The binder, a nanobody, covers a stretch of bacterial elongation factor Tu made up of several β-strands, a short helix and the neighbouring loops, where aromatic, aliphatic and charged side chains lie close together. Every structure and every effect on binding described here comes from computation rather than measurement.

Target sequence: MLRGTKREEVERGQVLAKPGSITPHTHFTGEVYVLSKEEGGRHTPFFNNYRPQFYFRTTDVTGAIELPKDKEMVMPGDNVTITVKLIAPIAMEEGLRFAIREGGRTVGAGVVSKIIE

Starting nanobody sequence: QVQLVESGGGSVQAGGSLRLSCVASGDTDSVNEFGWFRQAPGKEREGVAALDTGSGSTYYADSVKGRFTVSLDNAKNTVYLQMNSLKPEDTALYYCAALVFSYDSSGRLKLKRYWGQGTQVTVSA

Here is the predicted structure of the unmutated complex.
């Protein structure tokens, strides 16, 4: 209980967020790691307006990526903060993990860091 | 920190079935996703199927959906790929993979995918 750390309990049995507190959103900031080619990711960089699939729980939804102003491109193997605009709303909250998929494979993963709307 | 050993590959006629196995060892409790990839000669490695260890959700490439099933036996640390209704285009070297999430001291997400050596599947017309 006390020892099992709050964040661990959050994932393994239950979590900080109560059921029903997650609401649908389309616009958020995520902290992302982009897999390298050797890790099974992309073999080329991506740029502003890259539109991969975002996988939340059991649902894929397309979203457009906006890169930070000082970042022209993202290389495989980078950590990056991105802003995402989904084409359809998804129930989410800060801390929600997601995968980034392209061509039926995971090419990156992230955590929702800020919900914009 | 995760080792993966595939087995169960072989030759089969179109329409047949095969079951691949992947035994995981090492820090297996840290694995967030097990997956199967394949690579045919002259082609890029592609994802085939994956299983999220937390939720149990499974994912498939469109080309194999409905024919392949990924599963996990936690007691044996073994990931399976059941391949049914095999086609010549499924011929490839099949790799088991384990995806591990971690966080660096700054709290930034890091991922690493560990790979097996691969097991060959050949489907003849």
């Amino acid at each position: 209980m006390l020892r099992g750390t709050k964040r661990e309990e959050v994932e393994r049995g239950q979590v900080l967020a109560k059921p029903g507190s997650i609401t649908p959103h389309t616009h958020f900031t995520g902290e992302v790691y982009v897999l390298s080619k050797e890790e099974g990711g992309r073999h080329t960089p991506f740029f502003n307006n890259y539109r991969p699939q975002f996988y939340f729980r059991t649902t894929d939804v397309t979203g457009a990526i906006e890169l930070p102003k000082d970042k022209e491109m993202v290389m495989p193997g980078d950590n990056v903060t991105i802003t995402v605009k989904l084409i359809a709303p998804i129930a989410m909250e800060e801390g929600l993990r997601f995968a980034i998929r392209e061509g039926g494979r995971t090419v990156g993963a992230g955590v929702v860091s800020k919900i914009i709307e | 920190q995760v080792q993966l050993v595939e087995s169960g590959g072989g030759s089969v006629q179109a329409g047949g079935s095969l079951r691949l196995s992947c035994v995981a060892s090492g820090d297996t409790d840290s694995v967030n996703e097990f997956g199967w990839f394949r690579q045919a000669p002259g082609k890029e490695r592609e994802g085939v199927a994956a299983l999220d260890t937390g939720s149990g959700s499974t994912y498939y490439a469109d080309s194999v959906k409905g024919r392949f099933t990924v599963s996990l036996d936690n007691a044996k640390n073994t990931v399976y790929l059941q391949m049914n209704s095999l086609k010549p285009e499924d011929t490839a070297l099949y790799y088991c993979a384990a995806l591990v999430f971690s966080y660096d001291s700054s709290g930034r997400l890091k991922l690493k995918r560990y790979w097996g050596q691969g097991t060959q599947v050949t489907v003849s017309a």

Numbering is sequential along each chain, not by an antibody scheme. At the outset, CDR3 makes most of the contacts, with help from CDR2 and the framework. Each mutant is compared with the parent, meaning the best design up to that point.

The first mutant swaps S to R at position 57 in CDR2, where the serine only grazes target R57 and T58. Predicted binding is about level with the parent, which stays. The arginine lies against target Y55, hydrogen-bonds to the T58 backbone and forms a salt bridge with D60. These contacts bring no evident gain, perhaps because of the cost of ordering a long, flexible side chain.

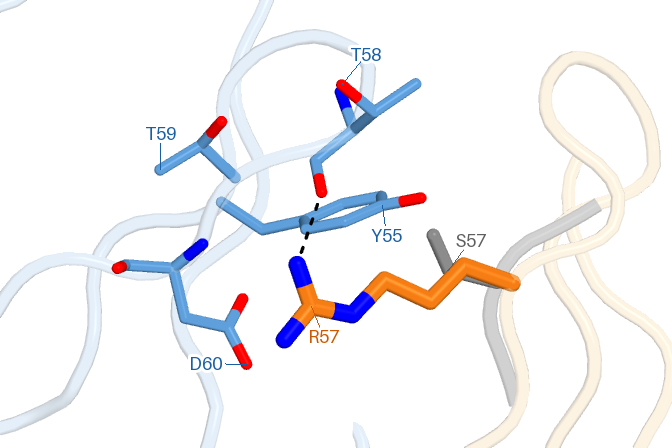
S to R at position 57 near target Y55, T58 and D60, with the old binder laid onto the new pose; in all close-ups the old side chain is gray, the new one orange and target residues blue. Dashes in these pictures mark polar contacts in a single prediction; the text follows the consensus of the predictions, so the two can differ.

The next swap is L to K at position 111 in CDR3, whose leucine rests against target Y33, L35 and A109. The change decreases the predicted affinity and is dropped. The mutant cannot be placed reliably on the target, but a charge is likely to be unwelcome on so nonpolar a patch.

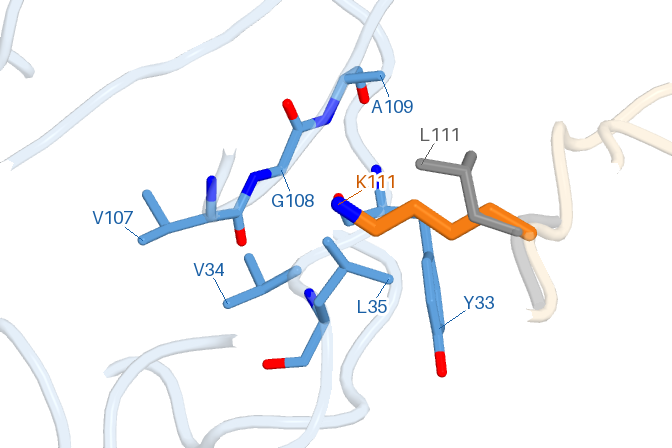
L to K at position 111, laid onto the parent's pose, near target Y33, L35 and A109.

Beside it, K to T at position 110 replaces a lysine that touches target Y33 and N79 and hydrogen-bonds to the latter. For predicted binding the swap is detrimental, and the parent stands. No dependable pose emerges; threonine may simply be too short to cover the same surface.

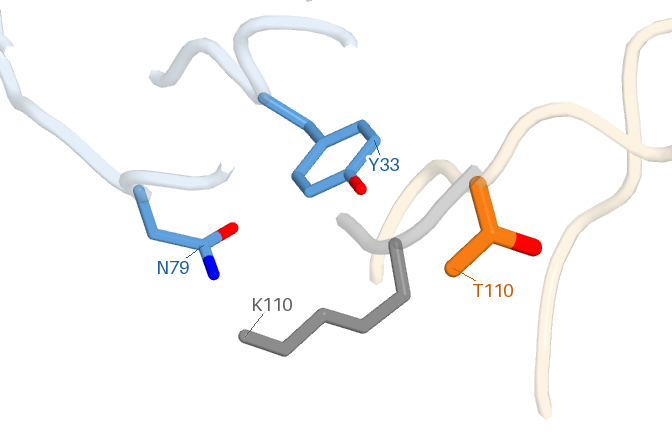
K to T at position 110, with target Y33 and N79.

In CDR1, N to D at position 32 alters a residue with no consistent target contact. This swap greatly strengthens the predicted interaction, and the mutant becomes the parent. The aspartate forms a salt bridge with target R97, while binder S57 settles against target Y55 and binder L99 against target L35. Since asparagine and aspartate are nearly the same shape, the new negative charge is the probable cause.

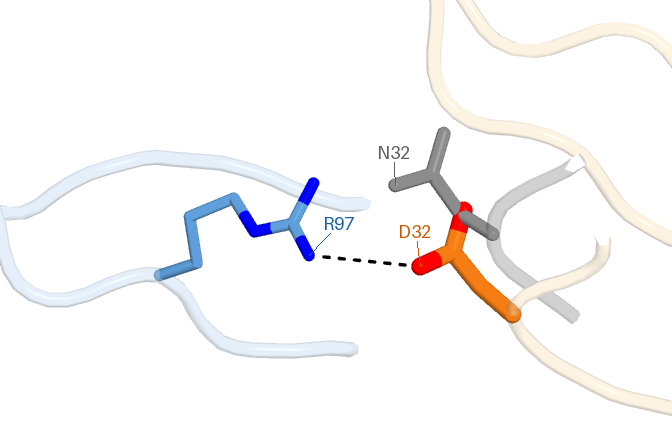
N to D at position 32, with target R97.

The following mutant combines Y to N at position 59 with L to I at position 109. The tyrosine contacts target R101 and G104; the leucine contacts target A109 and G110 and makes a backbone hydrogen bond to N79. Judged against the parent, the modelled hold is firmer, and both swaps are carried forward. The asparagine keeps only the R101 contact, and the isoleucine reproduces those of the leucine. The contacts do not explain the gain, and neither swap can be credited alone.

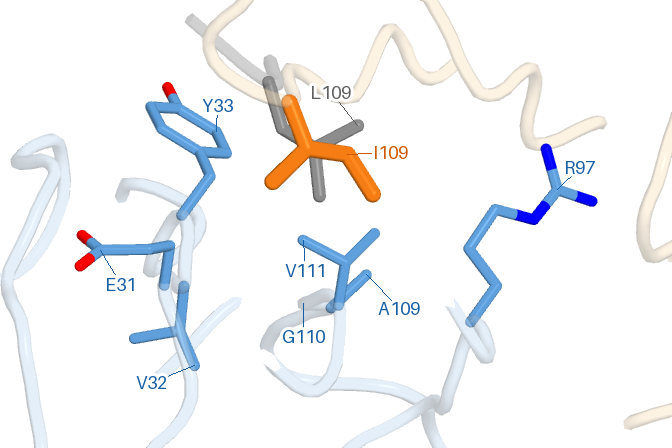
L to I at position 109, with target R97, A109 and G110 among the residues drawn.

Four swaps then arrive together: G to A at position 54, F to E at 101, S to G at 102 and L to P at 111. Positions 54 and 102 have no stable contacts, the phenylalanine lies against target R97 and A109, and the leucine against target Y33, L35, G108 and A109. Predicted binding goes up, and all four enter the parent.

The glutamate forms a salt bridge with target R97, the proline touches only A109, and positions 54 and 102 remain uninvolved. Binder N59 gains a hydrogen bond to the target G104 backbone, while binder I109 and K110 lose theirs to target N79. Further charge pairing at R97 and a stiffer CDR3 are plausible explanations, but no swap is isolated.

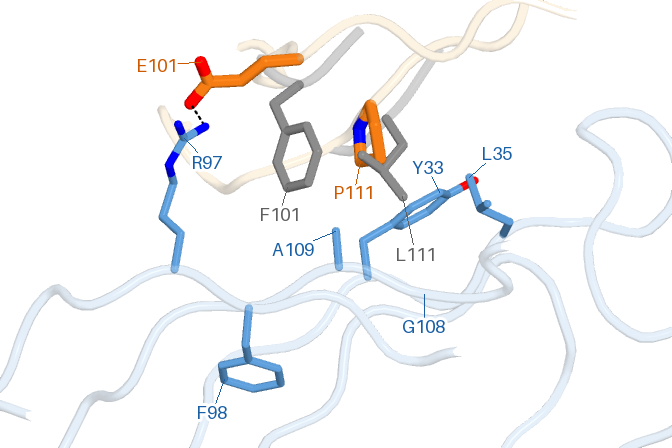
L to P at position 111 and F to E at position 101, with target Y33, L35, R97 and A109.

In CDR2, A to H at position 50 enlarges a residue that only brushes target G104 and R105. The change increases the predicted affinity and is kept. The histidine sits against both residues, probably filling space that alanine leaves empty. The pose also shifts: binder E33 gains a hydrogen bond to the target T106 backbone and binder D52 one to target Y55, while binder S55 and S57 let go of that tyrosine. Binder N59 trades its hydrogen bond to target G104 for a packing contact.

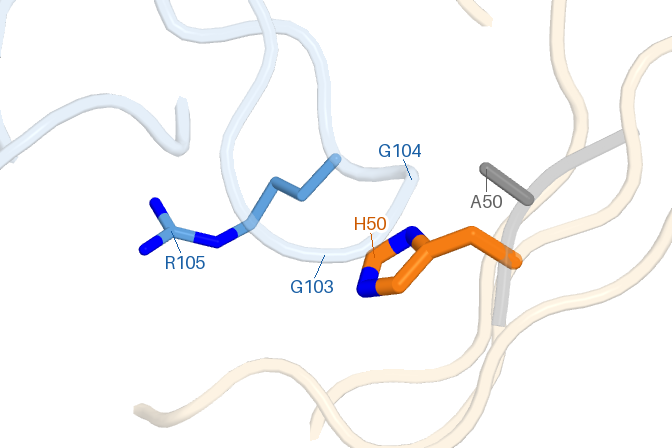
A to H at position 50, with target G103, G104 and R105.

The swap of Y to D at position 103 replaces a tyrosine hydrogen-bonded to target R97. For predicted binding it is roughly neutral, so the tyrosine stays. The aspartate forms a salt bridge with the same arginine, and binder D52 meets target R101. As binder E101 already pairs with R97, another acid may have little to add.

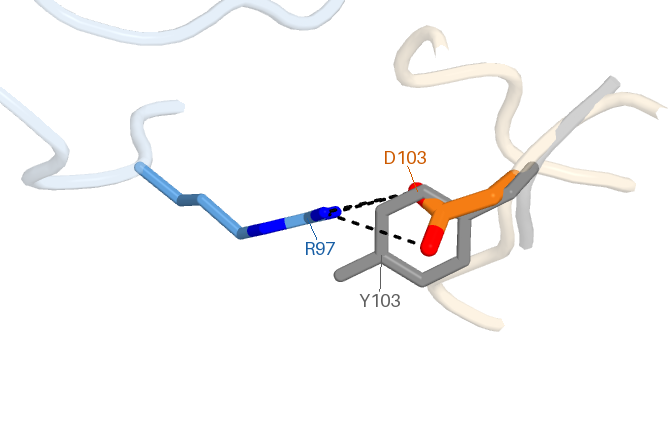
Y to D at position 103, with target R97.

Next comes R to N at position 113. This CDR3 arginine hydrogen-bonds to the backbone of target E39 and T106 and lies against E39 and G40. The swap severely weakens the predicted interaction and is discarded. The mutant's placement is uncertain, but asparagine presumably lacks the reach to link the two backbone sites.

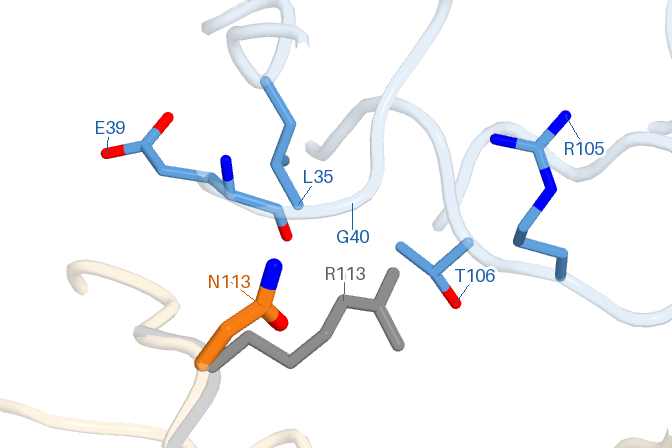
R to N at position 113, laid onto the parent's pose, near target E39, G40 and T106.

Another mutant pairs L to Y at position 99 with R to T at position 108. The leucine contacts target T106, and the arginine is only marginally in touch with target N79. Relative to the parent, the modelled hold is far looser, and neither swap is kept. No trustworthy pose is found. The larger tyrosine may crowd the target, although loss of the arginine could matter too.

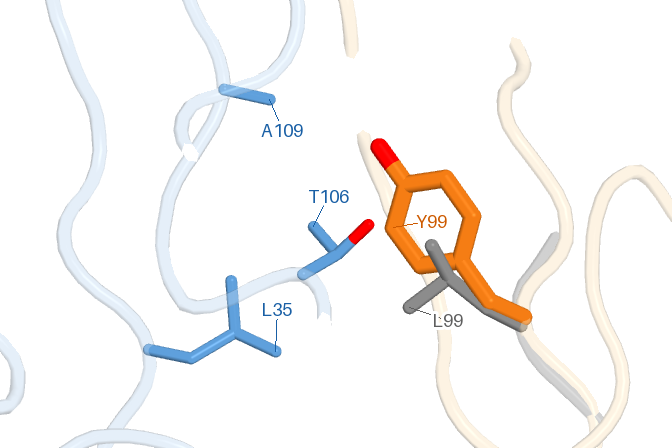
L to Y at position 99, laid onto the parent's pose, near target L35, T106 and A109.

Y to H at position 103 is then combined with R to S at position 108, altering the hydrogen-bond partner of target R97 and the residue that skims target N79. Predicted binding falls steeply, and the parent is retained. Without a reliable pose the cause is unclear. This mutant and the previous one both lose binder R108, which may matter more than its slight contact suggests.

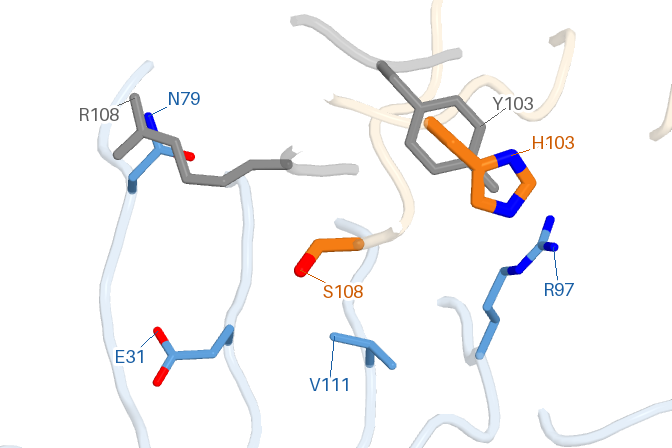
Y to H at position 103 and R to S at position 108, laid onto the parent's pose, near target N79 and R97.

The next mutant carries E to D at position 33, A to I at 54, P to F at 111 and R to K at 113. In the parent, the glutamate hydrogen-bonds to target T106, the alanine grazes T58, the proline touches L35 and A109, and the arginine links E39 and T106. Together the swaps greatly decrease the predicted affinity, and none is adopted.

The binder takes a different pose. The isoleucine meets target R97, F98 and A99, and the phenylalanine covers V32, Y33, A109 and G110, with a backbone hydrogen bond to N79. The lysine forms a salt bridge with target E39, but neither it nor the aspartate hydrogen-bonds to T106. The added nonpolar contact apparently cannot compensate for the lost arrangement.

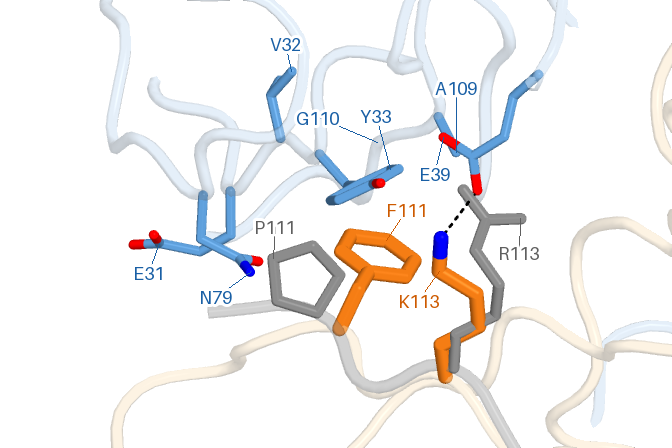
P to F at position 111 and R to K at position 113, with the old binder laid onto the new pose, near target Y33, E39 and A109.

A single swap, R to H at position 113, again replaces the link between the target E39 and T106 backbones. For predicted binding it is strongly detrimental, and the arginine stays. The complex cannot be modelled with confidence. Like asparagine and lysine, histidine lacks the guanidinium group that probably lets arginine bond to both sites at once.

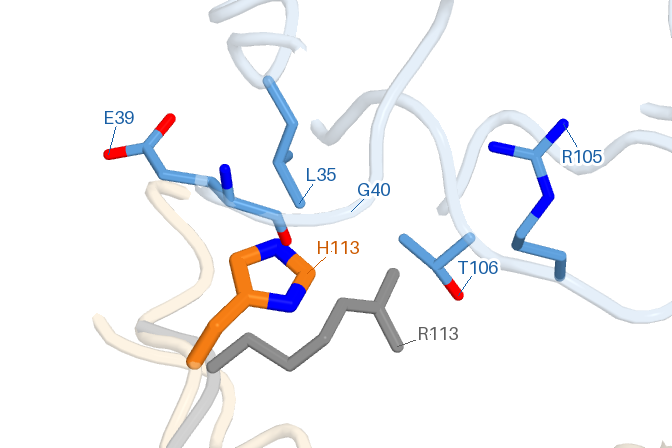
R to H at position 113, laid onto the parent's pose, near target E39, G40 and T106.

H to D at position 50 exchanges the ring lying against target G104 and R105 for an acid. This weakens the predicted interaction, so the histidine is retained. The aspartate forms a salt bridge with target R101 and a hydrogen bond to the R105 backbone. The pose shifts, however: binder S55 and S57 return to target Y55, binder E33 loses its bond to the target T106 backbone, and binder R113 leaves target G40. Filling this space seems to count for more than pairing a charge.

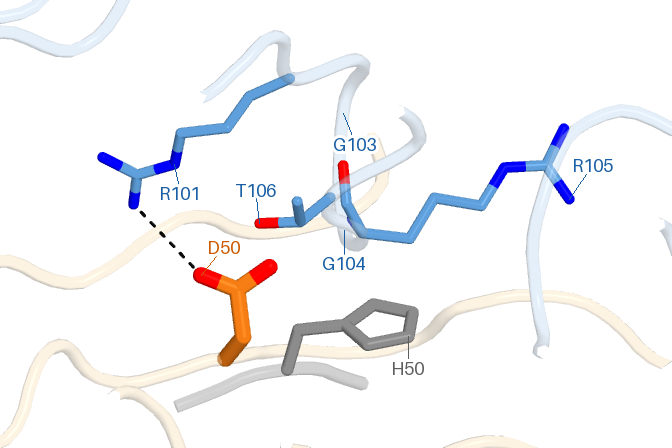
H to D at position 50, with target R101, G104 and R105.

A further mutant brings S to H at position 55, E to D at 101, R to T at 108 and P to I at 111. The old residues respectively touch target T58, pair with R97, skim N79 and rest on L35 and A109. Against the parent, the computed hold is much looser, and the set is rejected. No convincing pose is available to apportion the loss, though binder R108 is again missing and the shorter acid may reach target R97 less well.

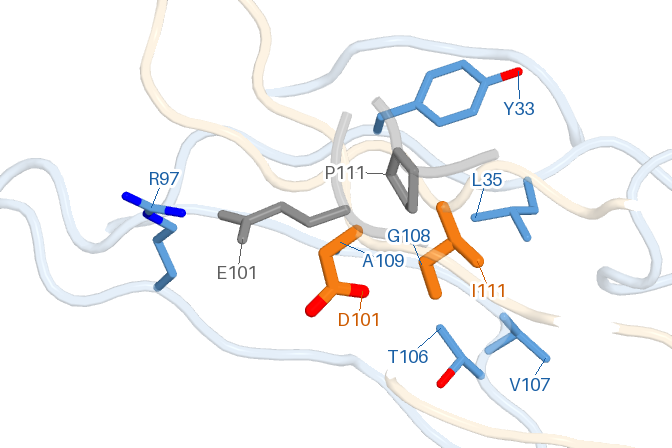
E to D at position 101 and P to I at position 111, laid onto the parent's pose, near target L35, R97 and A109.

Next, A to F at position 54 joins S to T at 57, Y to R at 103 and I to Y at 109. The alanine and serine lightly touch target T58 and R101 respectively, the tyrosine hydrogen-bonds to R97, and the isoleucine lies against R97, A109 and G110. Predicted binding drops sharply, leaving the parent in place.

In a shifted pose, the phenylalanine meets target R3 and E9, the threonine has no consistent partner, and the new tyrosine extends to target V111. Binder D32 and E33 form salt bridges with target R3 and R101 respectively. The new arginine sits close to target R97, and repulsion between them is one likely contributor to the loss.

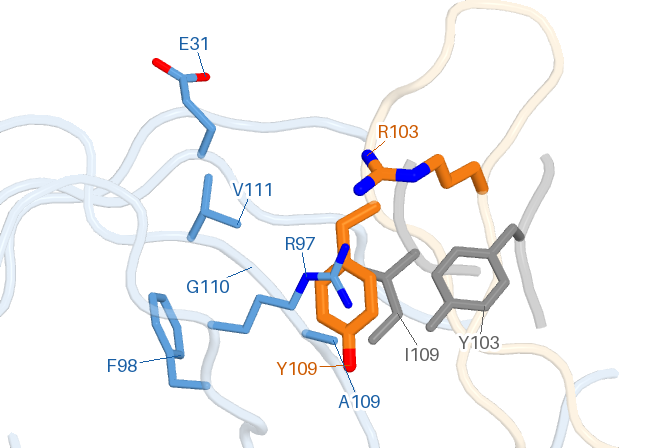
I to Y at position 109 and Y to R at position 103, with target R97, A109, G110 and V111.

Another mutant combines E to L at position 101, Y to D at 103, R to L at 108 and R to S at 113. The first two old residues bond to target R97, the third grazes N79, and the fourth links E39 and T106. These changes greatly decrease the predicted affinity and are not kept.

The pose shifts, with binder L101 touching target A109 and bonding to R97 through its backbone, binder D103 scarcely reaching target R97, and binder L108 meeting target E31. The serine keeps the hydrogen bond to target E39 but not to T106. Losing both the R97 salt bridge and the two-site link probably contributes.

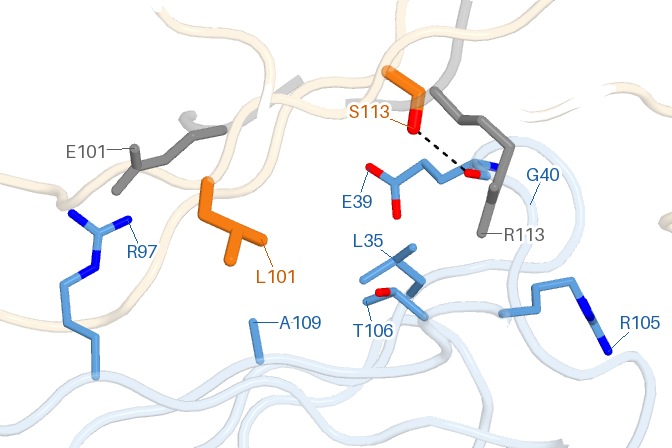
R to S at position 113 and E to L at position 101, with target E39, R97, T106 and A109.

The best design overall is therefore the mutant that introduced H50, which also carries D32, A54, N59, E101, G102, I109 and P111. It is predicted to bind far better than the starting nanobody, and its interface is modelled with confidence.

Final nanobody sequence: QVQLVESGGGSVQAGGSLRLSCVASGDTDSVDEFGWFRQAPGKEREGVAHLDTASGSTNYADSVKGRFTVSLDNAKNTVYLQMNSLKPEDTALYYCAALVEGYDSSGRIKPKRYWGQGTQVTVSA

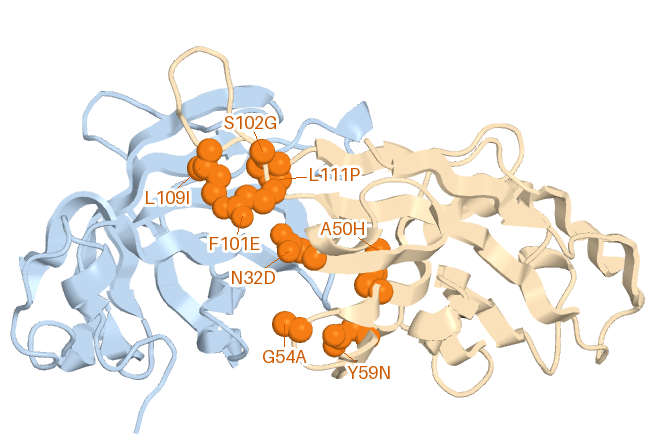
The whole final complex, with the target pale blue, the binder pale orange and the side chains that differ from the start as orange spheres.

On this target, the predictions favor an arginine at binder position 113, joining the backbones of target E39 and T106, with binder E33 also bonding to T106. They favor negative charge near target R97. Binder D32 gives the largest single-swap gain, although in the final model the salt bridge comes from binder E101, supported by a hydrogen bond from Y103. A further acid at position 103 adds nothing evident.

The predictions also favor histidine over alanine or aspartate at binder position 50, against target G104 and R105, and lysine over threonine at 110, beside target Y33. Binder L99, I109 and P111 supply nonpolar contact across target L35, T106, A109 and G110. Around this core, binder D52 bonds to target Y55, and framework residues F37, E44, R45 and W115 meet the target surface that includes K37, G40 and H43.

The clearest things to avoid are replacing binder R113, putting a lysine at 111 and shortening the side chain at 110. With less certainty, since these swaps come only in combination, the predictions also disfavor positive charge beside target R97, large aromatic residues at positions 99, 109 and 111, and removal of binder R108.